Reading a basic surface: stepwise changes to a nanobody against the Lreu_0056 family protein

The chemical problem here is a target surface crowded with positive charge. Arginines and lysines dominate it, with a few polar side chains and one exposed aromatic ring among them. A binder can answer that charge with acids, but it also needs greasy contacts along the carbon chains of those same residues, and each acid must be placed where it can pair. The target is the Lreu_0056 family protein from Limosilactobacillus, and the binder is a nanobody, a single antibody domain that makes contact mainly through three loops called CDRs. Every structure and every verdict here came from computation; nothing has been tested at the bench.

The target sequence: MQETSQKSRLRLTDQQLSILVGLAMDPKWLTEQLNSNQLVYGVIKPSDTVPKGIGENESFLIAAGERQRIIYFSVNEDQTVEIKDSQNNQIRRKKEVTVKQLVRRFYQTSKQQQQVNELVSELRTE

The starting nanobody: EVQLLESGGGLVQPGGSLRLSCAASGRIDSNYAMAWFRQAPGKERELVSEIVPDGNTFYADSVKGRFTISRDNSKNTLYLQMNSLKPEDTAVYYCNALDLSPGSDEDYWGQGTLVTVSS

Modelled complex:
Amino acid sequence: MQETSQKSRLRLTDQQLSILVGLAMDPKWLTEQLNSNQLVYGVIKPSDTVPKGIGENESFLIAAGERQRIIYFSVNEDQTVEIKDSQNNQIRRKKEVTVKQLVRRFYQTSKQQQQVNELVSELRTE
Amino acid sequence: EVQLLESGGGLVQPGGSLRLSCAASGRIDSNYAMAWFRQAPGKERELVSEIVPDGNTFYADSVKGRFTISRDNSKNTLYLQMNSLKPEDTAVYYCNALDLSPGSDEDYWGQGTLVTVSS
Repeated sequence: MQETSQKSRLRLTDQQLSILVGLAMDPKWLTEQLNSNQLVYGVIKPSDTVPKGIGENESFLIAAGERQRIIYFSVNEDQTVEIKDSQNNQIRRKKEVTVKQLVRRFYQTSKQQQQVNELVSELRTE
Repeated sequence: EVQLLESGGGLVQPGGSLRLSCAASGRIDSNYAMAWFRQAPGKERELVSEIVPDGNTFYADSVKGRFTISRDNSKNTLYLQMNSLKPEDTAVYYCNALDLSPGSDEDYWGQGTLVTVSS
């Protein structure tokens, strides 16, 4: 159990990481969209139209049906995570964290891991 | 190498205050996140608060508004001001330094200081 928890903290699925990003930026919004079955995870394609400052291959969280709020993020090779909170097609807030920080804040205890994985089970993917 | 030594724990009544200190010896790189964790009997160790090099802070929901983390770089010391203490805050409190550098596994822990909140 303990050894599996250590390994899980270091090797997150894309969906787990997206939930941790959402918790870091706006946990109330995240849970509200998940509870209404409206939260979608995806990765930007070259053909997608994005706000100025958003590059190709960034990941995103969006509420289905209305594109007023989108959280974009990318993970660098050094395990830094750049997060860009967009409202009405404009980036309103930026945050930089590391995967280690996200894990120790939101994915450290068994209870936290269970809670995150339950949120992942409600996450839709594109 | 970094050594961390906590102090300031003790017995306090509900509603009281304590200030924990963590003296660091050795070199703390500018890329370390400093944190307080706590572990109550029979429970997993949990993050209480964190302060990163740029001064940004994080608090667990259970302590937000009651606890304040700070650091004094001139004294190489981390603090946790704990106000409005509750019995559920009873735990051993640990100081932690996490190296945020890419590829680093360095993670330093103190021996802990006991905080007991009871009437």

Residues are numbered straight along each chain. The target's surface centered on Lys100, Gln101, Arg104, Arg105 and Phe106. In the starting model, the binder's Glu50 formed salt bridges with target Arg104 and Arg105, its Phe58 lay against Arg105 and Phe106, and its CDR3 ran along Lys100 and Gln101. At each step, swaps were made on the working design, meaning the best version so far.

The first step paired Asp54Ser in CDR2 with Leu98Met in CDR3. The pair was predicted to be helpful, and it became the working design. Residue 54 had no lasting contact with the target before or after. Leu98 had rested on target Lys100 and Arg104, and Met98 kept both while also reaching Gln101. Methionine's long, flexible side chain may explain the extra reach, though the two swaps were not separated.

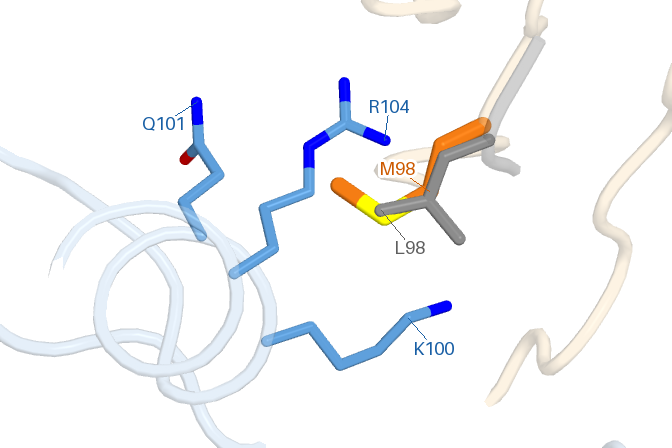
Leu98Met beside target residues Lys100, Gln101 and Arg104, with the old side chain gray, the new one orange and the target blue. Dashes in these pictures mark polar contacts in a single prediction; the text follows the consensus of the predictions, so the two can differ.

The second step combined Val52Leu in CDR2 with Leu100Asp in CDR3. It was expected to be a much weaker binder, so the working design stayed as it was. Leu52 gained contact with target Gln101, which Val52 had only grazed. At position 100, leucine's greasy contact with Gln101 gave way to a hydrogen bond from aspartate. That bond may not have repaid the cost of stripping water from a charged group.

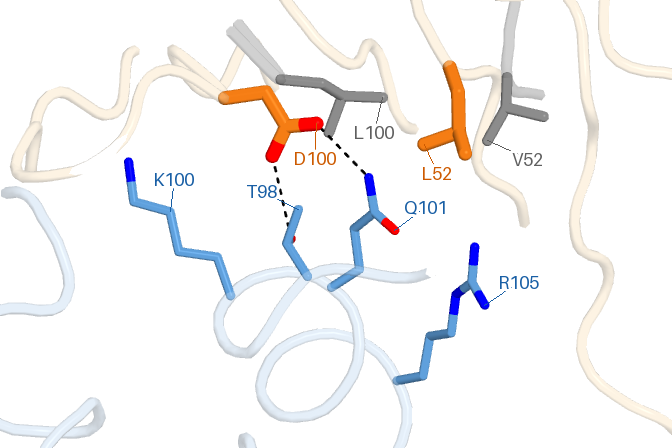
Val52Leu and Leu100Asp near target residues Thr98, Lys100, Gln101 and Arg105.

Step three brought three swaps: Ala35Gln in CDR1, Glu50Gln in CDR2 and Met98His in CDR3. Together they were predicted to be strongly harmful, and the working design was kept. The model did not settle on a reliable placement, so there were no new contacts to read. What stood to be lost was clear: Glu50 had bridged target Arg104 and Arg105, and glutamine has no charge with which to do that.

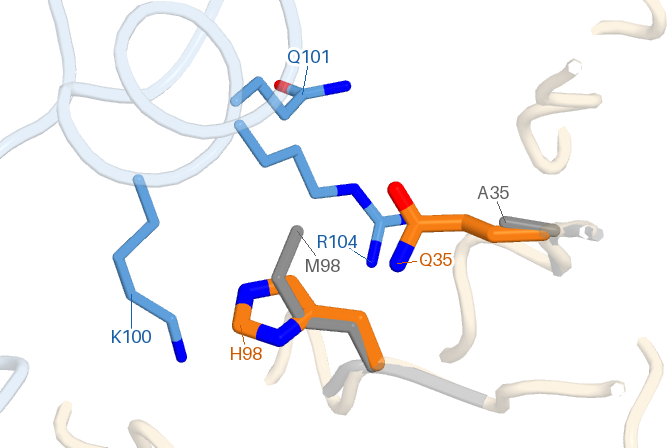
Ala35Gln and Met98His, laid onto the earlier design's pose, near target residues Lys100, Gln101 and Arg104.

Step four joined Val52Asp in CDR2 to Met98Leu and Ser104Arg in CDR3. This was expected to be a stronger binder, and all three swaps were carried forward. Leu98 again lay on target Lys100 and Arg104, giving up Gln101. The binder's residue 104 held Lys100 through its backbone both before and after. Asp52 still only brushed Gln101 and Arg105, but an acid near an arginine may have helped. Elsewhere, Ala33 gained a backbone hydrogen bond to Arg104, and Glu50 gained one to Gln101.

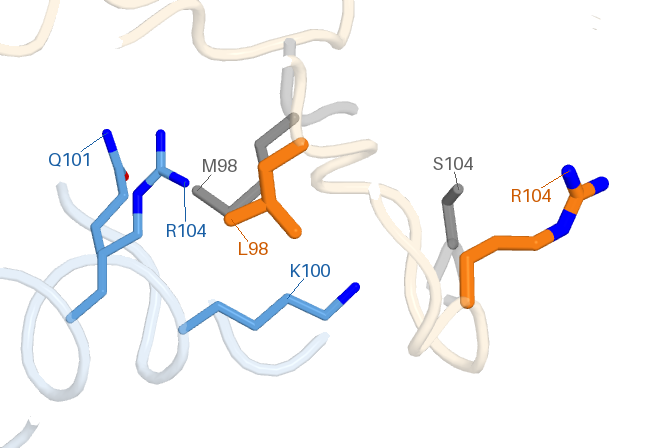
Met98Leu and Ser104Arg near target residues Lys100, Gln101 and Arg104.

In step five, Leu98Val, Leu100Phe and Asp107Tyr were all made in CDR3. The prediction was of a much weaker binder, and none was kept. No trustworthy pose emerged. Leu98 had covered Lys100 and Arg104, and valine, being shorter, may not have filled that space. Leu100 had touched Gln101, while Asp107 had no lasting contact at that point.

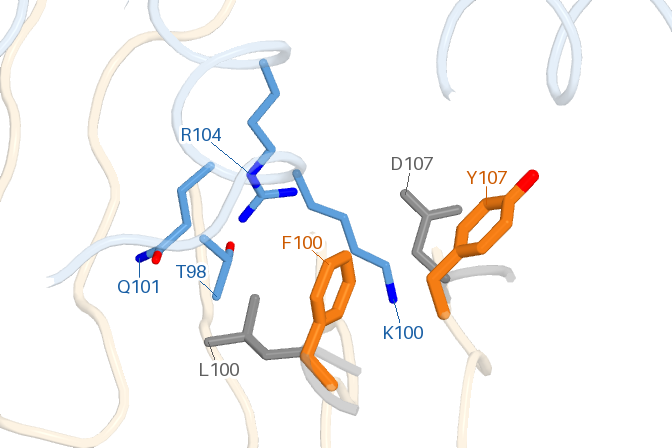
Leu100Phe and Asp107Tyr, laid onto the earlier design's pose, near target residues Thr98, Lys100, Gln101 and Arg104.

Step six put Phe58Leu in CDR2 together with Leu100Tyr and Ser101Lys in CDR3. It was predicted to be severely harmful, leaving the working design in place. Again the model gave no dependable pose. Phe58 had covered target Arg105 and Phe106, and leucine offers no aromatic ring to do the same, which may be part of the story. Leu100's contact with Gln101 and residue 101's backbone bond to Lys100 were also at stake.

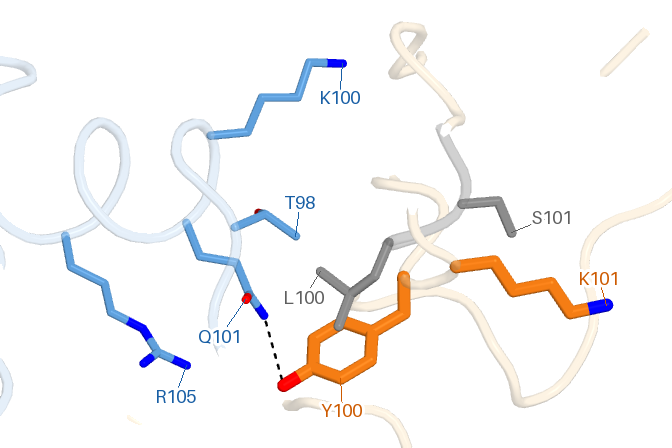
Leu100Tyr and Ser101Lys near target residues Thr98, Lys100, Gln101 and Arg105.

Step seven changed Glu50Ile in CDR2 plus Asn96Thr and Asp99Gly in CDR3. The trio was expected to bind far more weakly, and it was set aside. Glu50 had bridged Arg104 and Arg105 and bonded to Gln101; isoleucine, greasy and uncharged, probably could not replace that. Asn96 had a hydrogen bond to Arg104, and Asp99 a backbone bond to Lys100. With no reliable pose, their shares cannot be told apart.

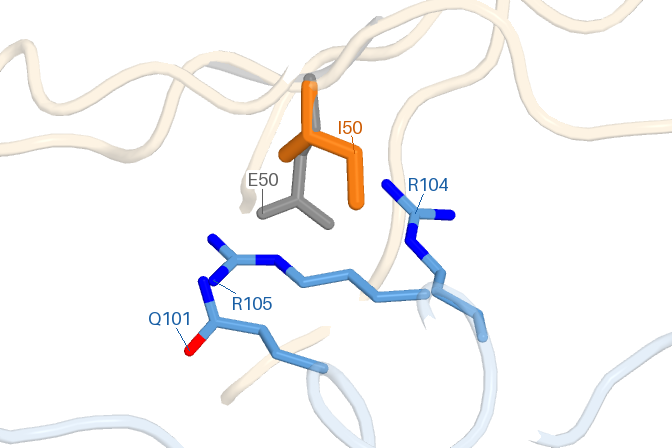
Glu50Ile, laid onto the earlier design's pose, near target residues Gln101, Arg104 and Arg105.

Step eight tried Phe58Gln in CDR2 with Pro102Ser in CDR3. A large loss in binding was predicted, and the working design did not change. Phe58 had lain on Arg105 and Phe106, and Pro102 on target Asp78. Glutamine is polar and has no ring, so it was likely a poor stand-in beside Phe106, though the new pose was too uncertain to show what happened.

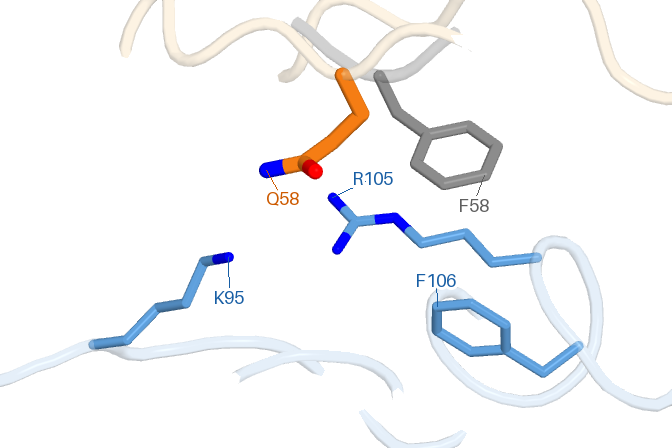
Phe58Gln near target residues Lys95, Arg105 and Phe106.

Step nine made Asn56Val in CDR2 with Pro102Arg and Glu106Asp in CDR3. The set was predicted to be helpful and became the working design. Residue 56 had no lasting contact either way, Arg102 gave up proline's contact with Asp78, and Asp106 only grazed Lys100. The larger change was a shift of the whole pose. Asp105 gained a backbone hydrogen bond to Lys100 and Asp107 a salt bridge to it, while Ala33, Glu50 and Asp99 each lost a hydrogen bond. The new charge pairing may have outweighed those losses.

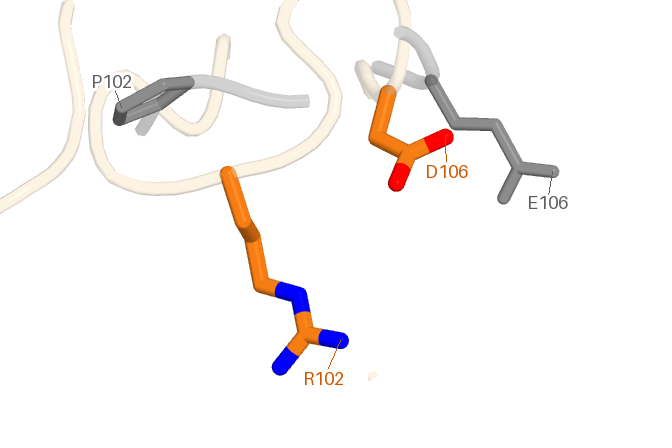
Pro102Arg and Glu106Asp, with the old binder laid onto the new pose and no target residue close enough to be drawn.

Step ten paired two CDR2 swaps, Glu50Asp and Phe58Leu. The result was expected to be a much weaker binder and was not adopted. Glu50 had bridged Arg104 and Arg105. Aspartate keeps the charge but is one carbon shorter, so it may not have reached both. Phe58's cover over Arg105 and Phe106 was disturbed in the same step, and no firm pose was available to divide the blame.

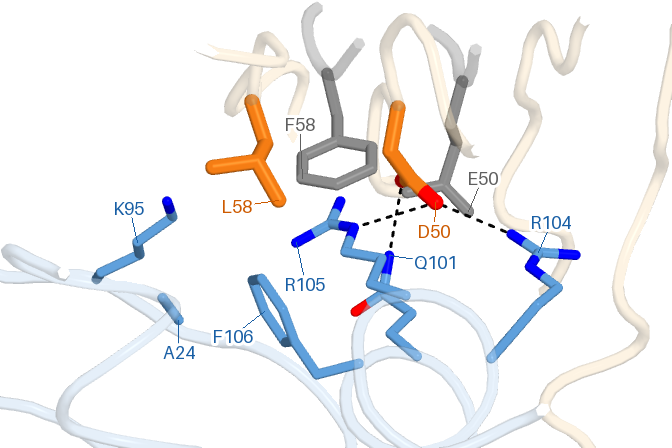
Glu50Asp and Phe58Leu near target residues Ala24, Lys95, Gln101, Arg104, Arg105 and Phe106.

Step eleven changed three CDR3 residues: Leu100Lys, Arg104Ile and Asp105Trp. They were predicted to be very harmful, so the working design stood. The binder's Arg104 had no lasting contact by then, but Asp105 held a salt bridge to target Arg9 and a backbone bond to Lys100. Tryptophan cannot supply that negative charge. Leu100 had touched Gln101; the uncertain pose hid what its lysine replacement did.

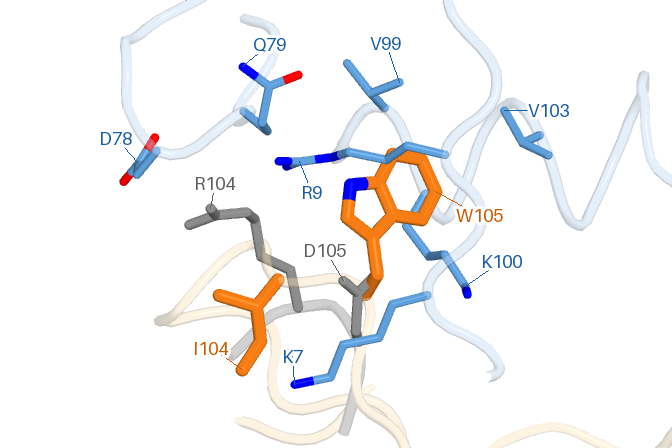
Arg104Ile and Asp105Trp near target residues Lys7, Arg9, Asp78, Gln79, Val99, Lys100 and Val103.

Step twelve took Phe58Leu in CDR2 with Leu98Phe and Leu100Tyr in CDR3. Binding was expected to be far weaker, and the swaps were dropped. These three positions had supplied greasy contact with Arg105 and Phe106, with Lys100 and Arg104, and with Gln101. The bulkier rings at 98 and 100 may not have fitted where leucines had, but no dependable pose could confirm it.

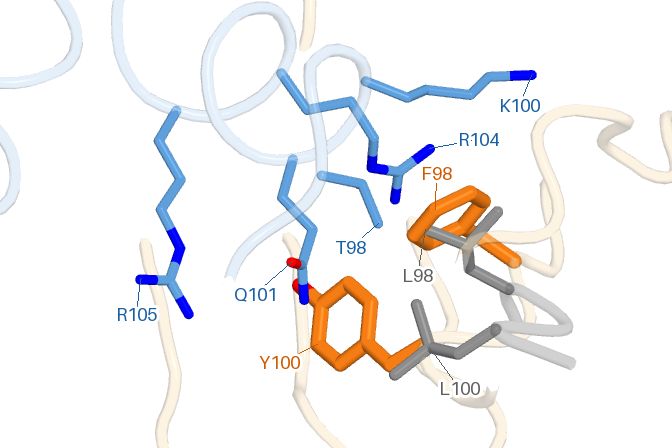
Leu98Phe and Leu100Tyr near target residues Thr98, Lys100, Gln101, Arg104 and Arg105.

Step thirteen swapped Phe58Glu in CDR2 and Asp105Glu in CDR3. It was predicted to be a much weaker binder, and the working design was retained. Here the contacts could be read. Glu58 formed a salt bridge with target Lys95 but gave up Arg105 and Phe106. Glu105 kept its bridge to Arg9 but lost the backbone bond to Lys100. The pose shifted, and Asp107's bridge to Lys100 vanished, as did Leu47's contact with Arg104. Ala33 and Glu44 gained contacts, so the new charge pair apparently did not make up for the lost aromatic cover.

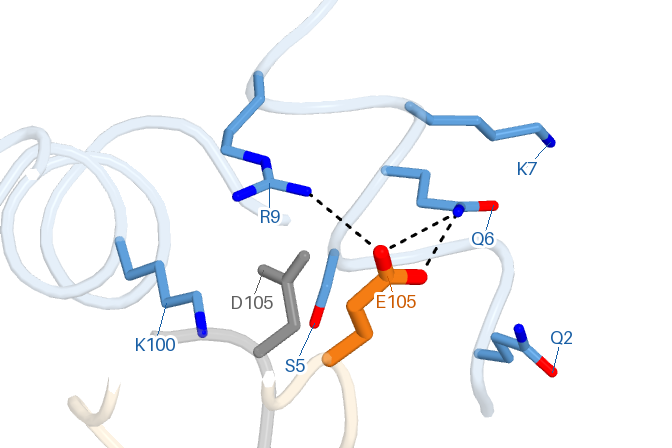
Asp105Glu near target residues Gln2, Ser5, Gln6, Lys7, Arg9 and Lys100.

Step fourteen combined Ala35Gly in CDR1 with Leu100Tyr and Asp105Tyr in CDR3. A large loss was predicted, and nothing was carried forward. Ala35 had only grazed Arg104. Tyrosine at 105 normally carries no charge, so the bridge to Arg9 was probably forfeited, although the pose was too unsure to show it.

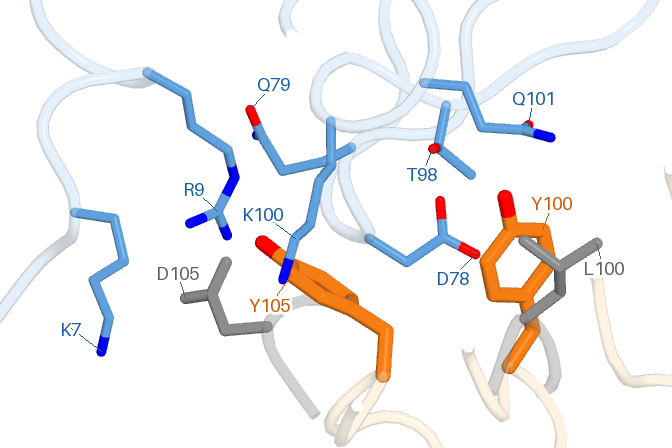
Leu100Tyr and Asp105Tyr, laid onto the earlier design's pose, near target residues Lys7, Arg9, Asp78, Gln79, Thr98, Lys100 and Gln101.

Step fifteen made Asp52Ser in CDR2 with Leu100Phe and Arg104Lys in CDR3. The trio was expected to bind much more weakly, so the working design held. In that design, Asp52 had a hydrogen bond to Gln101 and a salt bridge to Arg105; uncharged Ser52 had neither. Phe100 kept Gln101 and added Thr98, and residue 104 had no lasting contact before or after. The loss at 52 is the plainest clue, though not proof.

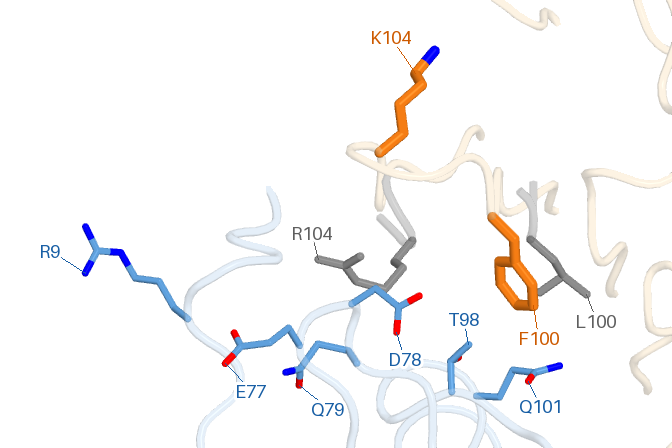
Leu100Phe and Arg104Lys near target residues Arg9, Glu77, Asp78, Gln79, Thr98 and Gln101.

Step sixteen swapped Asp52Glu in CDR2 and both Asp105Tyr and Asp106Tyr in CDR3. It was predicted to be strongly harmful and was not kept. Two acids facing Arg9 and Lys100 became neutral rings, which probably weakened the charge pairing. Glu52 retained its charge, but without a trustworthy pose its effect stayed unknown.

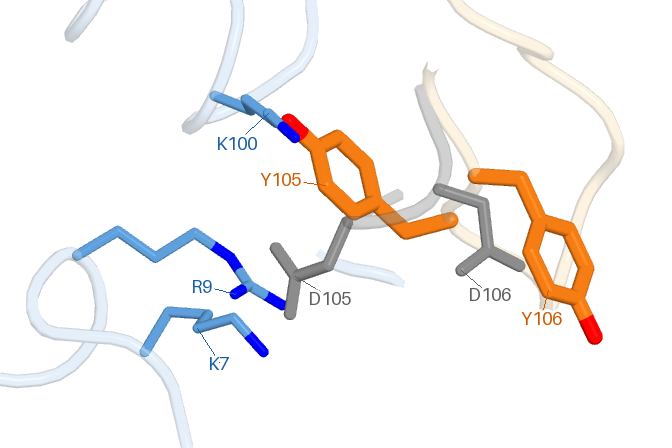
Asp105Tyr and Asp106Tyr, laid onto the earlier design's pose, near target residues Lys7, Arg9 and Lys100.

Step seventeen joined Phe58Trp in CDR2 to Leu100Tyr and Asp107Gln in CDR3. Much weaker binding was expected, and the working design remained. Tryptophan is aromatic but larger than phenylalanine. Asp107 had bridged Lys100, and neutral glutamine could not. The pose was again unreliable, so the three effects stayed tangled.

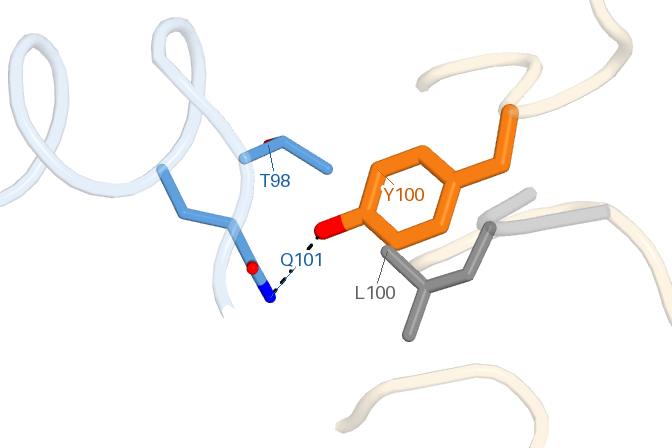
Leu100Tyr near target residues Thr98 and Gln101.

Step eighteen paired Ala33Pro in CDR1 with Phe58Tyr in CDR2. This too was predicted to be far weaker, and the working design stood. Ala33 had only skimmed Gln101 and Arg104, but proline stiffens a backbone and may have disturbed the loop. Tyrosine adds just a hydroxyl to phenylalanine's ring, and no firm pose showed whether that mattered.

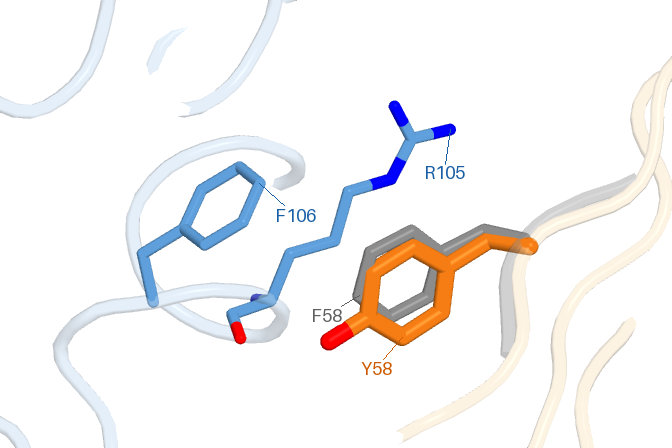
Phe58Tyr, laid onto the earlier design's pose, near target residues Arg105 and Phe106.

The best design overall was therefore the one from step nine, carrying Val52Asp, Asp54Ser, Asn56Val, Pro102Arg, Ser104Arg and Glu106Asp. It was expected to be a much stronger binder than the start, with only moderate confidence in its modelled interface.

The final sequence: EVQLLESGGGLVQPGGSLRLSCAASGRIDSNYAMAWFRQAPGKERELVSEIDPSGVTFYADSVKGRFTISRDNSKNTLYLQMNSLKPEDTAVYYCNALDLSRGRDDDYWGQGTLVTVSS

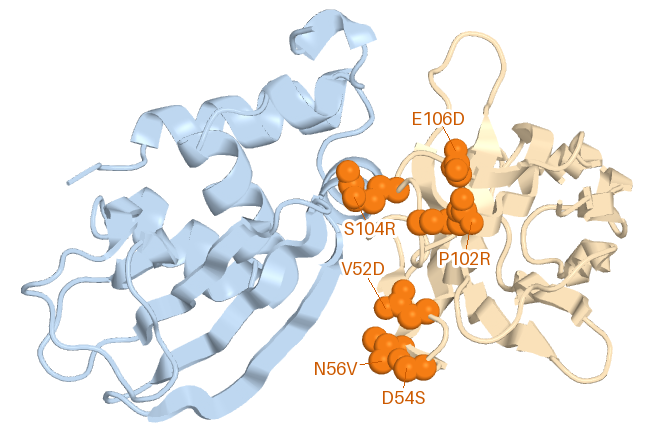
The whole final complex, with the target pale blue, the binder pale orange and the side chains that differ from the start shown as orange spheres.

What, then, do the predictions favor for this target? First, acids that pair with its basic residues: Glu50 with Arg104 and Arg105, Asp52 with Arg105, Asp105 with Arg9, and Asp107 with Lys100. Charge alone did not seem to be enough, since sets containing Glu50Asp, Asp52Glu or Asp105Glu all fared badly, so length probably matters too. Second, an aromatic at 58 over Arg105 and Phe106. Leucine, glutamine, glutamate, tryptophan and tyrosine all appeared there only in losing sets, so phenylalanine is the safe choice. Third, medium-sized greasy side chains in CDR3: leucine or methionine at 98, and leucine at 100, where aspartate, lysine, phenylalanine and tyrosine came only with losses. Positions 54, 56 and 102, away from lasting contact in the final model, accepted serine, valine and arginine in winning sets. What to avoid is neutralizing the acids, or trading the greasy residues for polar or oversized ones. Nearly all of this comes from swaps made together, so each position's own share remains a matter of inference.